A tryptophan set among leucines, methionines and phenylalanines marked the binding site on the target, vacuolar-type H+-ATPase subunit E/Vma4 from Synergistales. Arginines bordered this helical surface, and an acidic stretch of strand and loop completed the site.

Target sequence: MTGGKDLESFKEALAREHLEKVRLLERNRDDEIADLIAARRLSVQKKVSALRKEQEERFRFLAAEKRKSASASAGAFFLGEFSNLGTSFGEELRKMAETFRSFDREGYGRILARLAEEVLGACGRPAVLLVEKGDAELLRETAENRSLFEGVEIREANLNGWGGCRAETENEILDNTLLTRWGRMSSRFSLRLSRLMHDSFTEIHRRISQL

Starting minibinder, 69 residues: MSKKSIKILSKALFELLLSGGEYQRVPSPDFDPENPDKSGGKIYPAADFDPEEEEKAFELLEKNYKKDL

Computed backbone of the complex, before any changes:
């Protein structure tokens, strides 16, 4: 009877030992699987990070290329706009000058007289003062400072329909024609417009770079 | 730039074109200071615009250009 109980205890001890070995093997397997999963997750994370970094670098390159292309297109547009604006303003101002001379003779006469006095006050004598056709009579009627016209021949010439006057002497030409005044204003206008275009171009680049 | 903006600005530029300012004499490119008698007779006047009207016109240009951009 004791031998049967000792045999049964031995079988139970052996079964516990076997079960403990199985549990240990299962824990080791589970630990190995967890390590493999962790290693794969890290590898995938590294690959995803590398792909995102590569994609970011590619997007930065493509964005820079698009900014360069957009910059070139903006430059071409602004250059064309600059030319068109200069032509458009010149045509509008020419029309306004012709209209002013034709339909506001009293107002134009005051302007003409001032422009004439400015150049005649600065030039020597004898002098020829060139004005548009029909403007010599207007100037004689409107000018108030008659002493400035001593030694001056008022002569009519083609000033391209813009009006104003030009004083010519042996040694100098003093030009107060509206065409020449537009030419000088146009130069200053071009400088200011060029600066505006550059500032706008820089601002467009800044906004594009923030995309 | 819109046709409306061009007309507005052209009106301001026309007033500037007619404006008075200090008359300036500018020596010609051929002016020779060592021989002024030979070259001093080729003096072309600088543009005589009212500086305040010029600045107003360019401020209006800037405003309308940026609005149309």
């Amino acid at each position: 009877m004791t031998g049967g109980k000792d045999l049964e205890s031995f079988k139970e001890a052996l079964a516990r030992e076997h079960l403990e070995k199985v549990r240990l093997l299962e824990r080791n397997r589970d630990d190995e699987i967890a390590d493999l999963i962790a290693a794969r997750r890290l590898s995938v994370q590294k690959k995803v990070s590398a792909l995102r970094k590569e994609q970011e670098e590619r997007f930065r390159f493509l964005a820079a290329e698009k900014r360069k292309s957009a910059s070139a297109s903006a430059g071409a547009f602004f250059l064309g706009e600059f030319s068109n604006l200069g032509t458009s303003f010149g045509e509008e101002l020419r029309k306004m000058a012709e209209t002013f001379r034709s339909f506001d003779r009293e107002g134009y006469g005051r302007i003409l007289a001032r422009l004439a006095e400015e150049v005649l006050g600065a030039c020597g004598r004898p002098a020829v003062l060139l004005v548009e056709k029909g403007d010599a009579e207007l100037l004689r009627e409107t000018a108030e400072n008659r002493s400035l016209f001593e030694g001056v021949e008022i002569r009519e010439a083609n000033l391209n329909g813009w009006g104003g006057c030009r004083a010519e002497t042996e040694n100098e030409i003093l030009d107060n024609t509206l065409l020449t005044r537009w030419g000088r204003m146009s130069s200053r206008f071009s400088l200011r417009l060029s600066r505006l275009m550059h500032d706008s171009f820089t601002e467009i680049h800044r906004r594009i770079s923030q995309l | 730039m819109s046709k409306k903006s061009i007309k507005i600005l052209s009106k301001a530029l026309f007033e500037l074109l007619l404006s008075g300012g200090e008359y300036q004499r500018v020596p010609s490119p051929d002016f020779d200071p060592e021989n002024p008698d030979k070259s001093g007779g080729k003096i072309y006047p600088a543009a005589d615009f009212d500086p305040e009207e010029e600045e107003k016109a360019f401020e209006l240009l800037e405003k309308n250009y940026k609005k149309d951009l």

All structures and binding outcomes described here were computed, not measured.

The binder's first helix presented Leu13, Phe14, Leu17 and Leu18 to the hydrophobic surface, while its second helix lay along target Arg188 to Met197. Each candidate was made from the running best and compared with it.

With Phe14 to Ala, Asp48 to Lys and Phe58 to Leu, predicted affinity fell. Phe14 had rested against target Leu93, Met96, Ala97 and Phe100, whereas alanine only grazed Leu93 and Met96. Leu58 lost target Arg188, which Lys48 brushed. Reduced packing was a plausible cause, though no change was isolated.

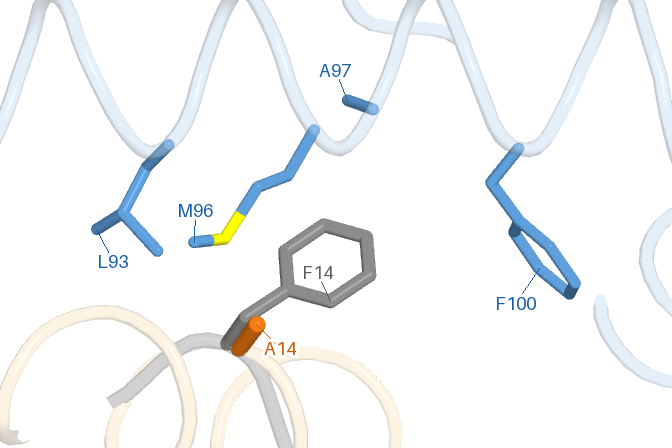
Binder Phe14 to Ala beside target Leu93, Met96, Ala97 and Phe100, with the old side chain gray, the new one orange and target residues blue. In every panel, a dashed line is a polar contact in that particular model; only those that persist from model to model count as bonds in the text.

Leu18 to Tyr with Leu61 to Tyr, set against the running best, left the predicted advantage with the running best. Leu18 had fitted against target Phe100, Ile111 and Leu178, and Leu61 against target Phe189 and Leu196. The candidate could not be placed reliably, so crowding by the larger, more polar rings remained an inference.

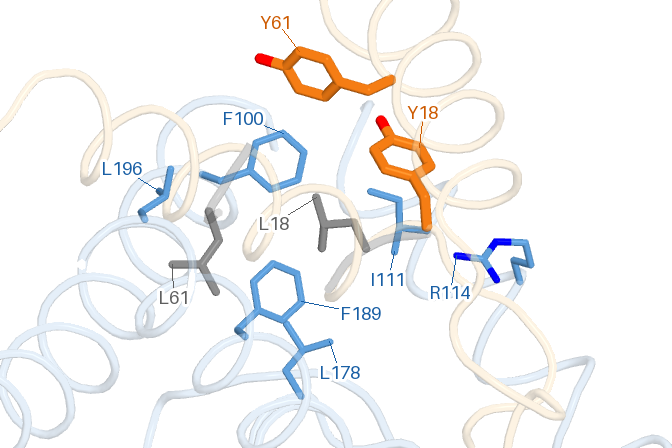
Binder Leu18 to Tyr and Leu61 to Tyr, with target Phe100, Ile111, Leu178, Phe189 and Leu196.

Leu18 to Tyr, Arg25 to Val and Phe58 to Asp seemed to diminish modelled affinity. No dependable pose emerged. Valine could not keep Arg25's salt bridge to target Glu172, and aspartate was presumably a poor substitute for a ring lying against target Phe189.

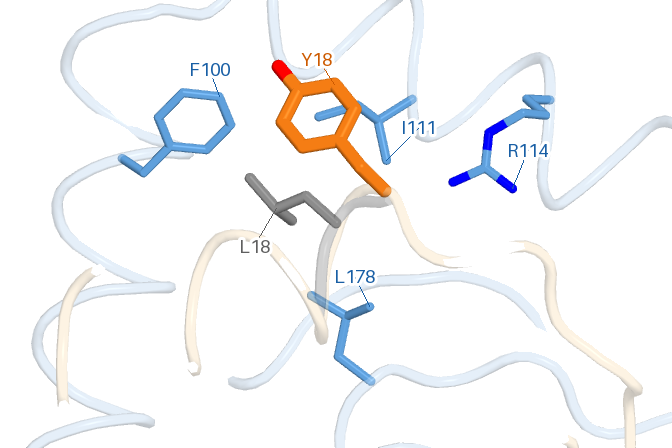
Binder Leu18 to Tyr, with target Phe100, Ile111, Arg114 and Leu178.

The candidate with Ser10 to Val, Leu16 to Met and Glu55 to Trp was predicted to bind about the same, and was not kept. Val10 added target Phe89 and Leu93, Met16 stayed on target Met185, and Trp55 replaced a salt bridge to target Arg192 with packing. Gains and losses may have cancelled.

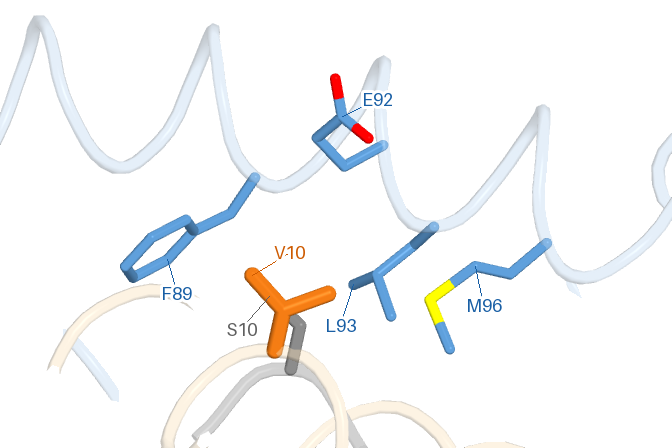
Binder Ser10 to Val, with target Phe89, Glu92, Leu93 and Met96.

For the binder carrying Leu13 to Ile and Gly20 to Asp, computed association was on par with the running best. Ile13 exchanged target Met185 for Trp182. Asp20 formed a salt bridge with target Arg114 but also approached target Glu118, whose like charge may have offset it. Neither change was retained.

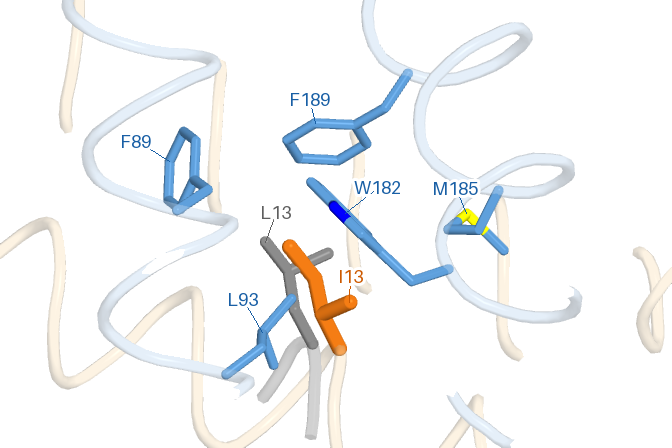
Binder Leu13 to Ile, with target Phe89, Leu93, Trp182, Met185 and Phe189.

With Phe14 to Tyr, Arg25 to Trp and Leu61 to Tyr, predicted affinity fell sharply. The changes put hydroxyl groups at hydrophobic contacts on both binder helices and removed the charge paired with target Glu172. The pose was too uncertain to show which mattered.

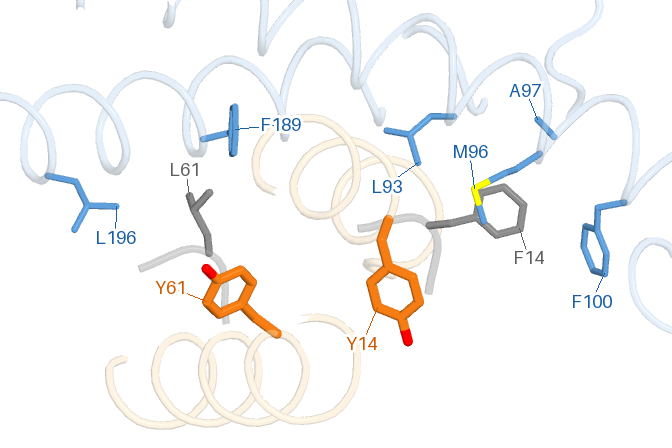
Binder Leu61 to Tyr and Phe14 to Tyr, laid onto the earlier pose, with target Leu93, Phe100, Phe189 and Leu196.

Comparing Phe14 to Tyr, Tyr23 to Gly and Phe49 to Ile with the running best gave the predicted advantage to the running best. Tyr14 preserved its predecessor's contacts and added target Leu178. However, Gly23 gave up target Val119, Ala122 and Leu174, and Ile49 lost target Arg181 and Arg188, suggesting that the missing loop rings were costly.

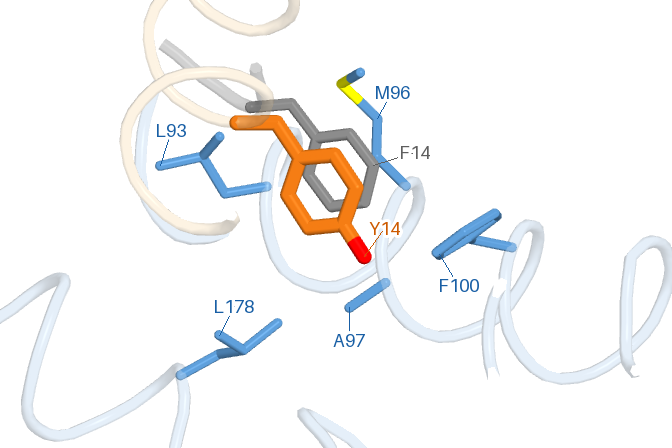
Binder Phe14 to Tyr, with target Leu93, Met96, Phe100 and Leu178.

Gly41 to Arg, Pro45 to Asp and Asp48 to Phe seemed to enhance modelled affinity, and the candidate became the running best. None of these positions had made steady contact before. Arg41 now formed a salt bridge with target Glu168, hydrogen-bonded to the target's Thr169 backbone and lay along its Glu170 to Ile173. Asp45 paired with target Arg184, while Phe48 only skimmed target Arg181. Complementary charges probably helped, as may a new backbone hydrogen bond between binder Lys42 and target Ile173.

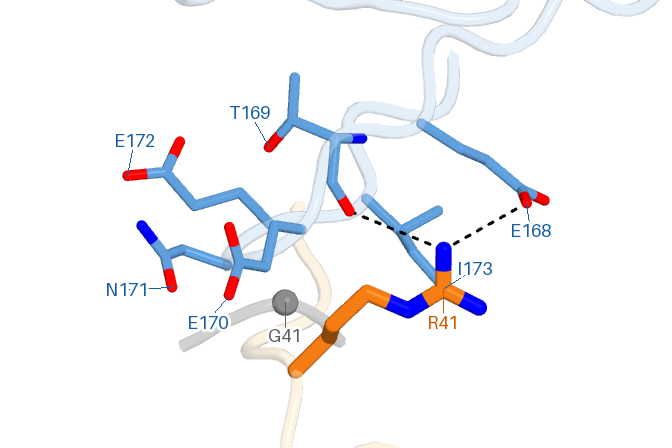
Binder Gly41 to Arg, with the old binder laid onto the new pose beside target Glu168 to Ile173.

The candidate with Gly20 to Asn, Arg41 to Pro and Ala57 to Val was expected to bind about the same, and was set aside. Pro41 lost the arginine's polar bonds but still touched target Glu172 and Ile173, and Val57 lost target Phe189. A hydrogen bond from Asn20 to target Arg114 may have compensated.

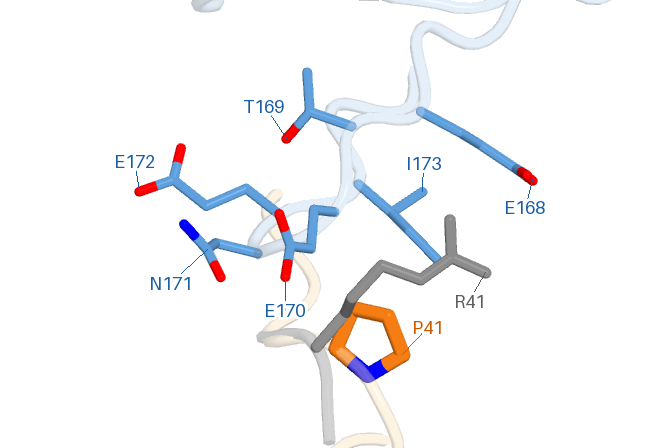
Binder Arg41 to Pro, with target Glu168 to Ile173.

For the binder carrying Leu13 to Val and Arg41 to Gly, computed association was strongly disfavored relative to the running best. Val13 traded target Phe89 and Met185 for Trp182. Gly41, unlike proline, kept no steady hold on the target's strand, a plausible source of the loss, although the changes were not separated.

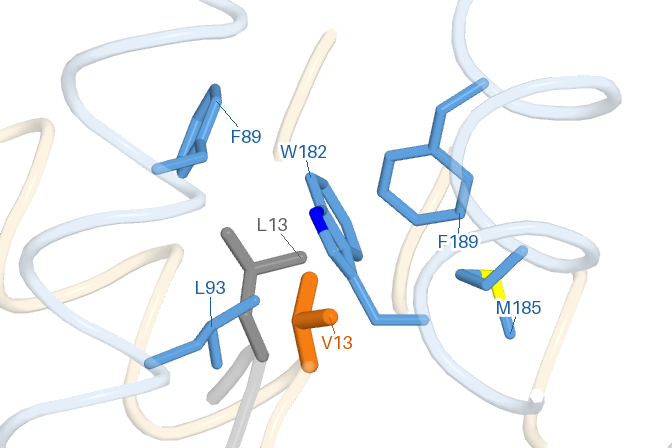
Binder Leu13 to Val, with target Phe89, Leu93, Trp182, Met185 and Phe189.

With Phe14 to Trp and Glu62 to Phe, predicted affinity stayed about where it was. Trp14 covered the same target residues as phenylalanine, suggesting room for a larger ring. Phe62 reached beyond target Leu196 to Leu193 and Met197 without evident net benefit, and the running best stood.

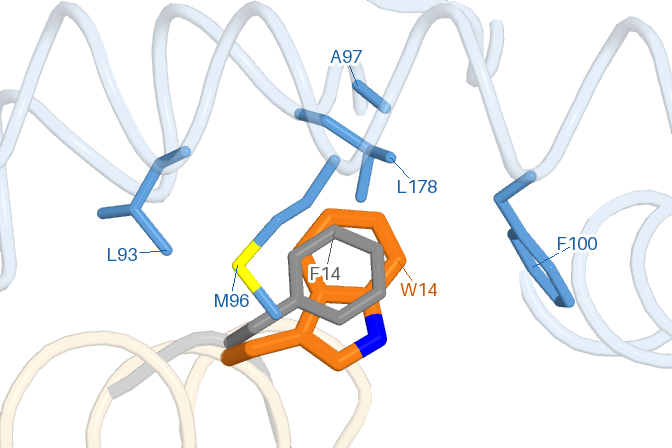
Binder Phe14 to Trp, with target Leu93, Met96, Ala97 and Phe100.

Gly20 to Tyr with Gly21 to Asn, weighed against the running best, ceded the predicted advantage. Tyr20 gained hydrogen bonds to target Arg181 and Arg184, but backbone hydrogen bonds disappeared between binder position 21 and target Glu118, and between binder Ser19 and target Arg114 and Arg181. Gly21 may have permitted a loop shape that supported those bonds.

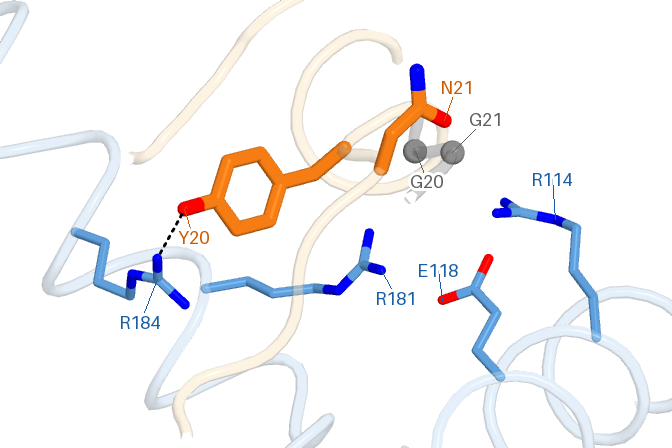
Binder Gly20 to Tyr and Gly21 to Asn, with target Arg114, Glu118, Arg181 and Arg184.

Tyr44 to Trp, Ala46 to Arg and Glu55 to Asp seemed to diminish modelled affinity greatly. Tyr44 had paired backbone to backbone with target Ile173 and Asp175, and Ala46 with that same aspartate. Neither replacement held steady contact, and binder Arg41 lost its salt bridge. Because Asp55 still paired with target Arg192, disrupted strand pairing was the likelier cause.

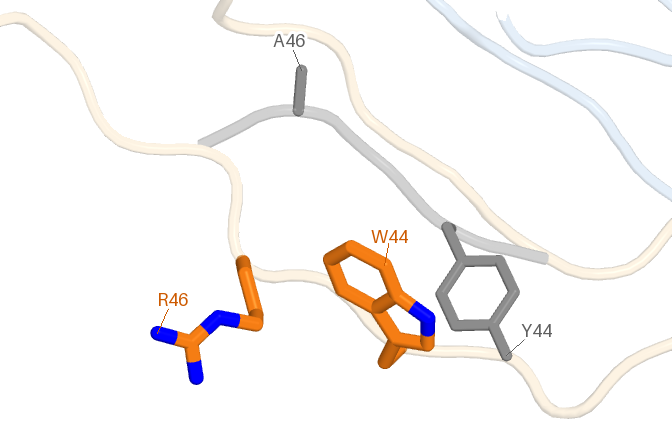
Binder Tyr44 to Trp and Ala46 to Arg, with the old binder laid onto the new pose.

The candidate with Ser10 to Trp and Phe14 to Leu was predicted to bind far worse. Ser10 had sat lightly against target Phe89, Glu92, Leu93 and Met96, where tryptophan may not have fitted, and leucine removed the ring beside target Phe100. Without a trustworthy pose, both explanations stayed tentative.

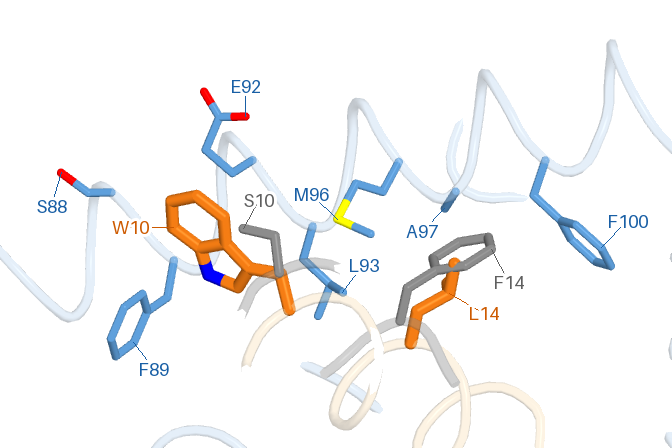
Binder Phe14 to Leu and Ser10 to Trp, with target Phe89, Glu92, Leu93, Met96 and Phe100.

For the binder carrying Leu9 to Val and Leu13 to Val, computed association was favored over the running best, and both changes were carried forward. Val9 kept target Phe89 and added Phe189, while Val13 exchanged target Phe89 for Trp182. The shorter side chains may have let the helix seat better. This also pointed toward Gly41 as the liability in the earlier Val13 candidate.

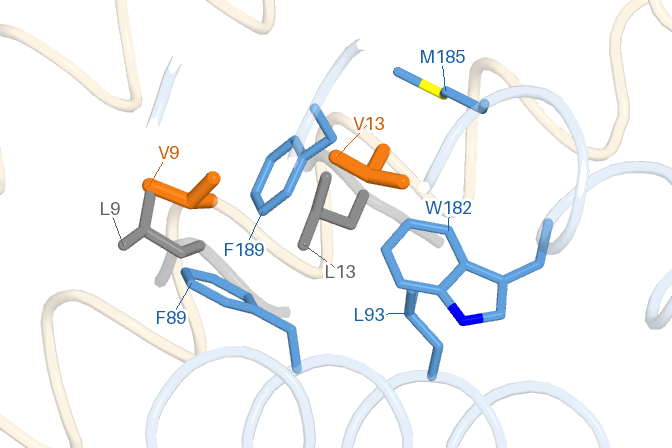
Binder Leu13 to Val and Leu9 to Val, with target Phe89, Leu93, Trp182, Met185 and Phe189.

With Asp45 to Arg, Phe48 to Asp and Ala57 to Val, predicted affinity rose, and all three were kept. Phe48 had lacked steady contact, whereas Asp48 formed a salt bridge with target Arg188, and the backbone of binder Ala47 gained a hydrogen bond to target Arg184. These gains may have outweighed the like charge that Arg45 brought to its contact with target Arg184. Val57, like alanine, scarcely reached target Met185.

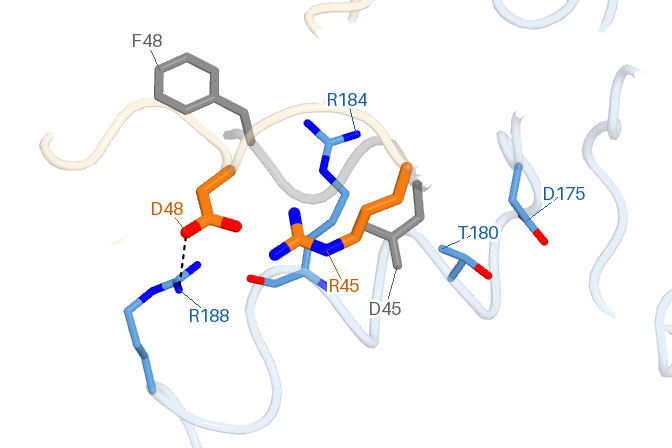
Binder Asp45 to Arg and Phe48 to Asp, with target Asp175, Thr180, Arg184 and Arg188.

This candidate was the best of the series and was predicted to bind far better than the start. It differed by Val9, Val13, Arg41, Arg45 and Val57, position 48 having returned to aspartate.

Final sequence: MSKKSIKIVSKAVFELLLSGGEYQRVPSPDFDPENPDKSGRKIYRAADFDPEEEEKVFELLEKNYKKDL

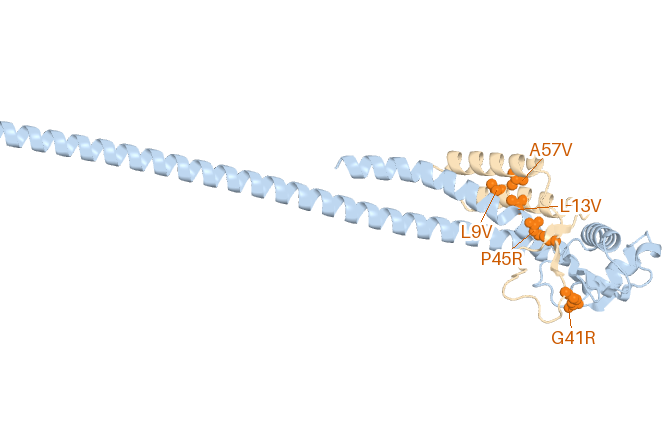
The final complex, with the target pale blue, the binder pale orange and side chains that differ from the start as orange spheres.

Overall, the predictions favored a binder whose first helix offered compact hydrophobic side chains at 9 and 13 toward target Phe89, Trp182 and Phe189, an aromatic ring at 14, and leucines at 17 and 18. The best designs also kept rings at binder 23, 49 and 58 and leucine at 61. At the target's acidic strand, the predictions favored backbone pairing around binder 42 to 46 and a residue at 41 that stayed in contact, either arginine or possibly proline. Acidic side chains at binder 48, 54 and 55 complemented target Arg188 and Arg192.

Disfavored candidates carried tyrosine at 18 or 61, tryptophan at 10, smaller residues in place of the interface rings, uncharged replacements for Arg25, glycine at 41, replacements for both Gly20 and Gly21, or bulkier residues at 44 and 46. Since every change came with others, these cautions applied most firmly to the combinations tried.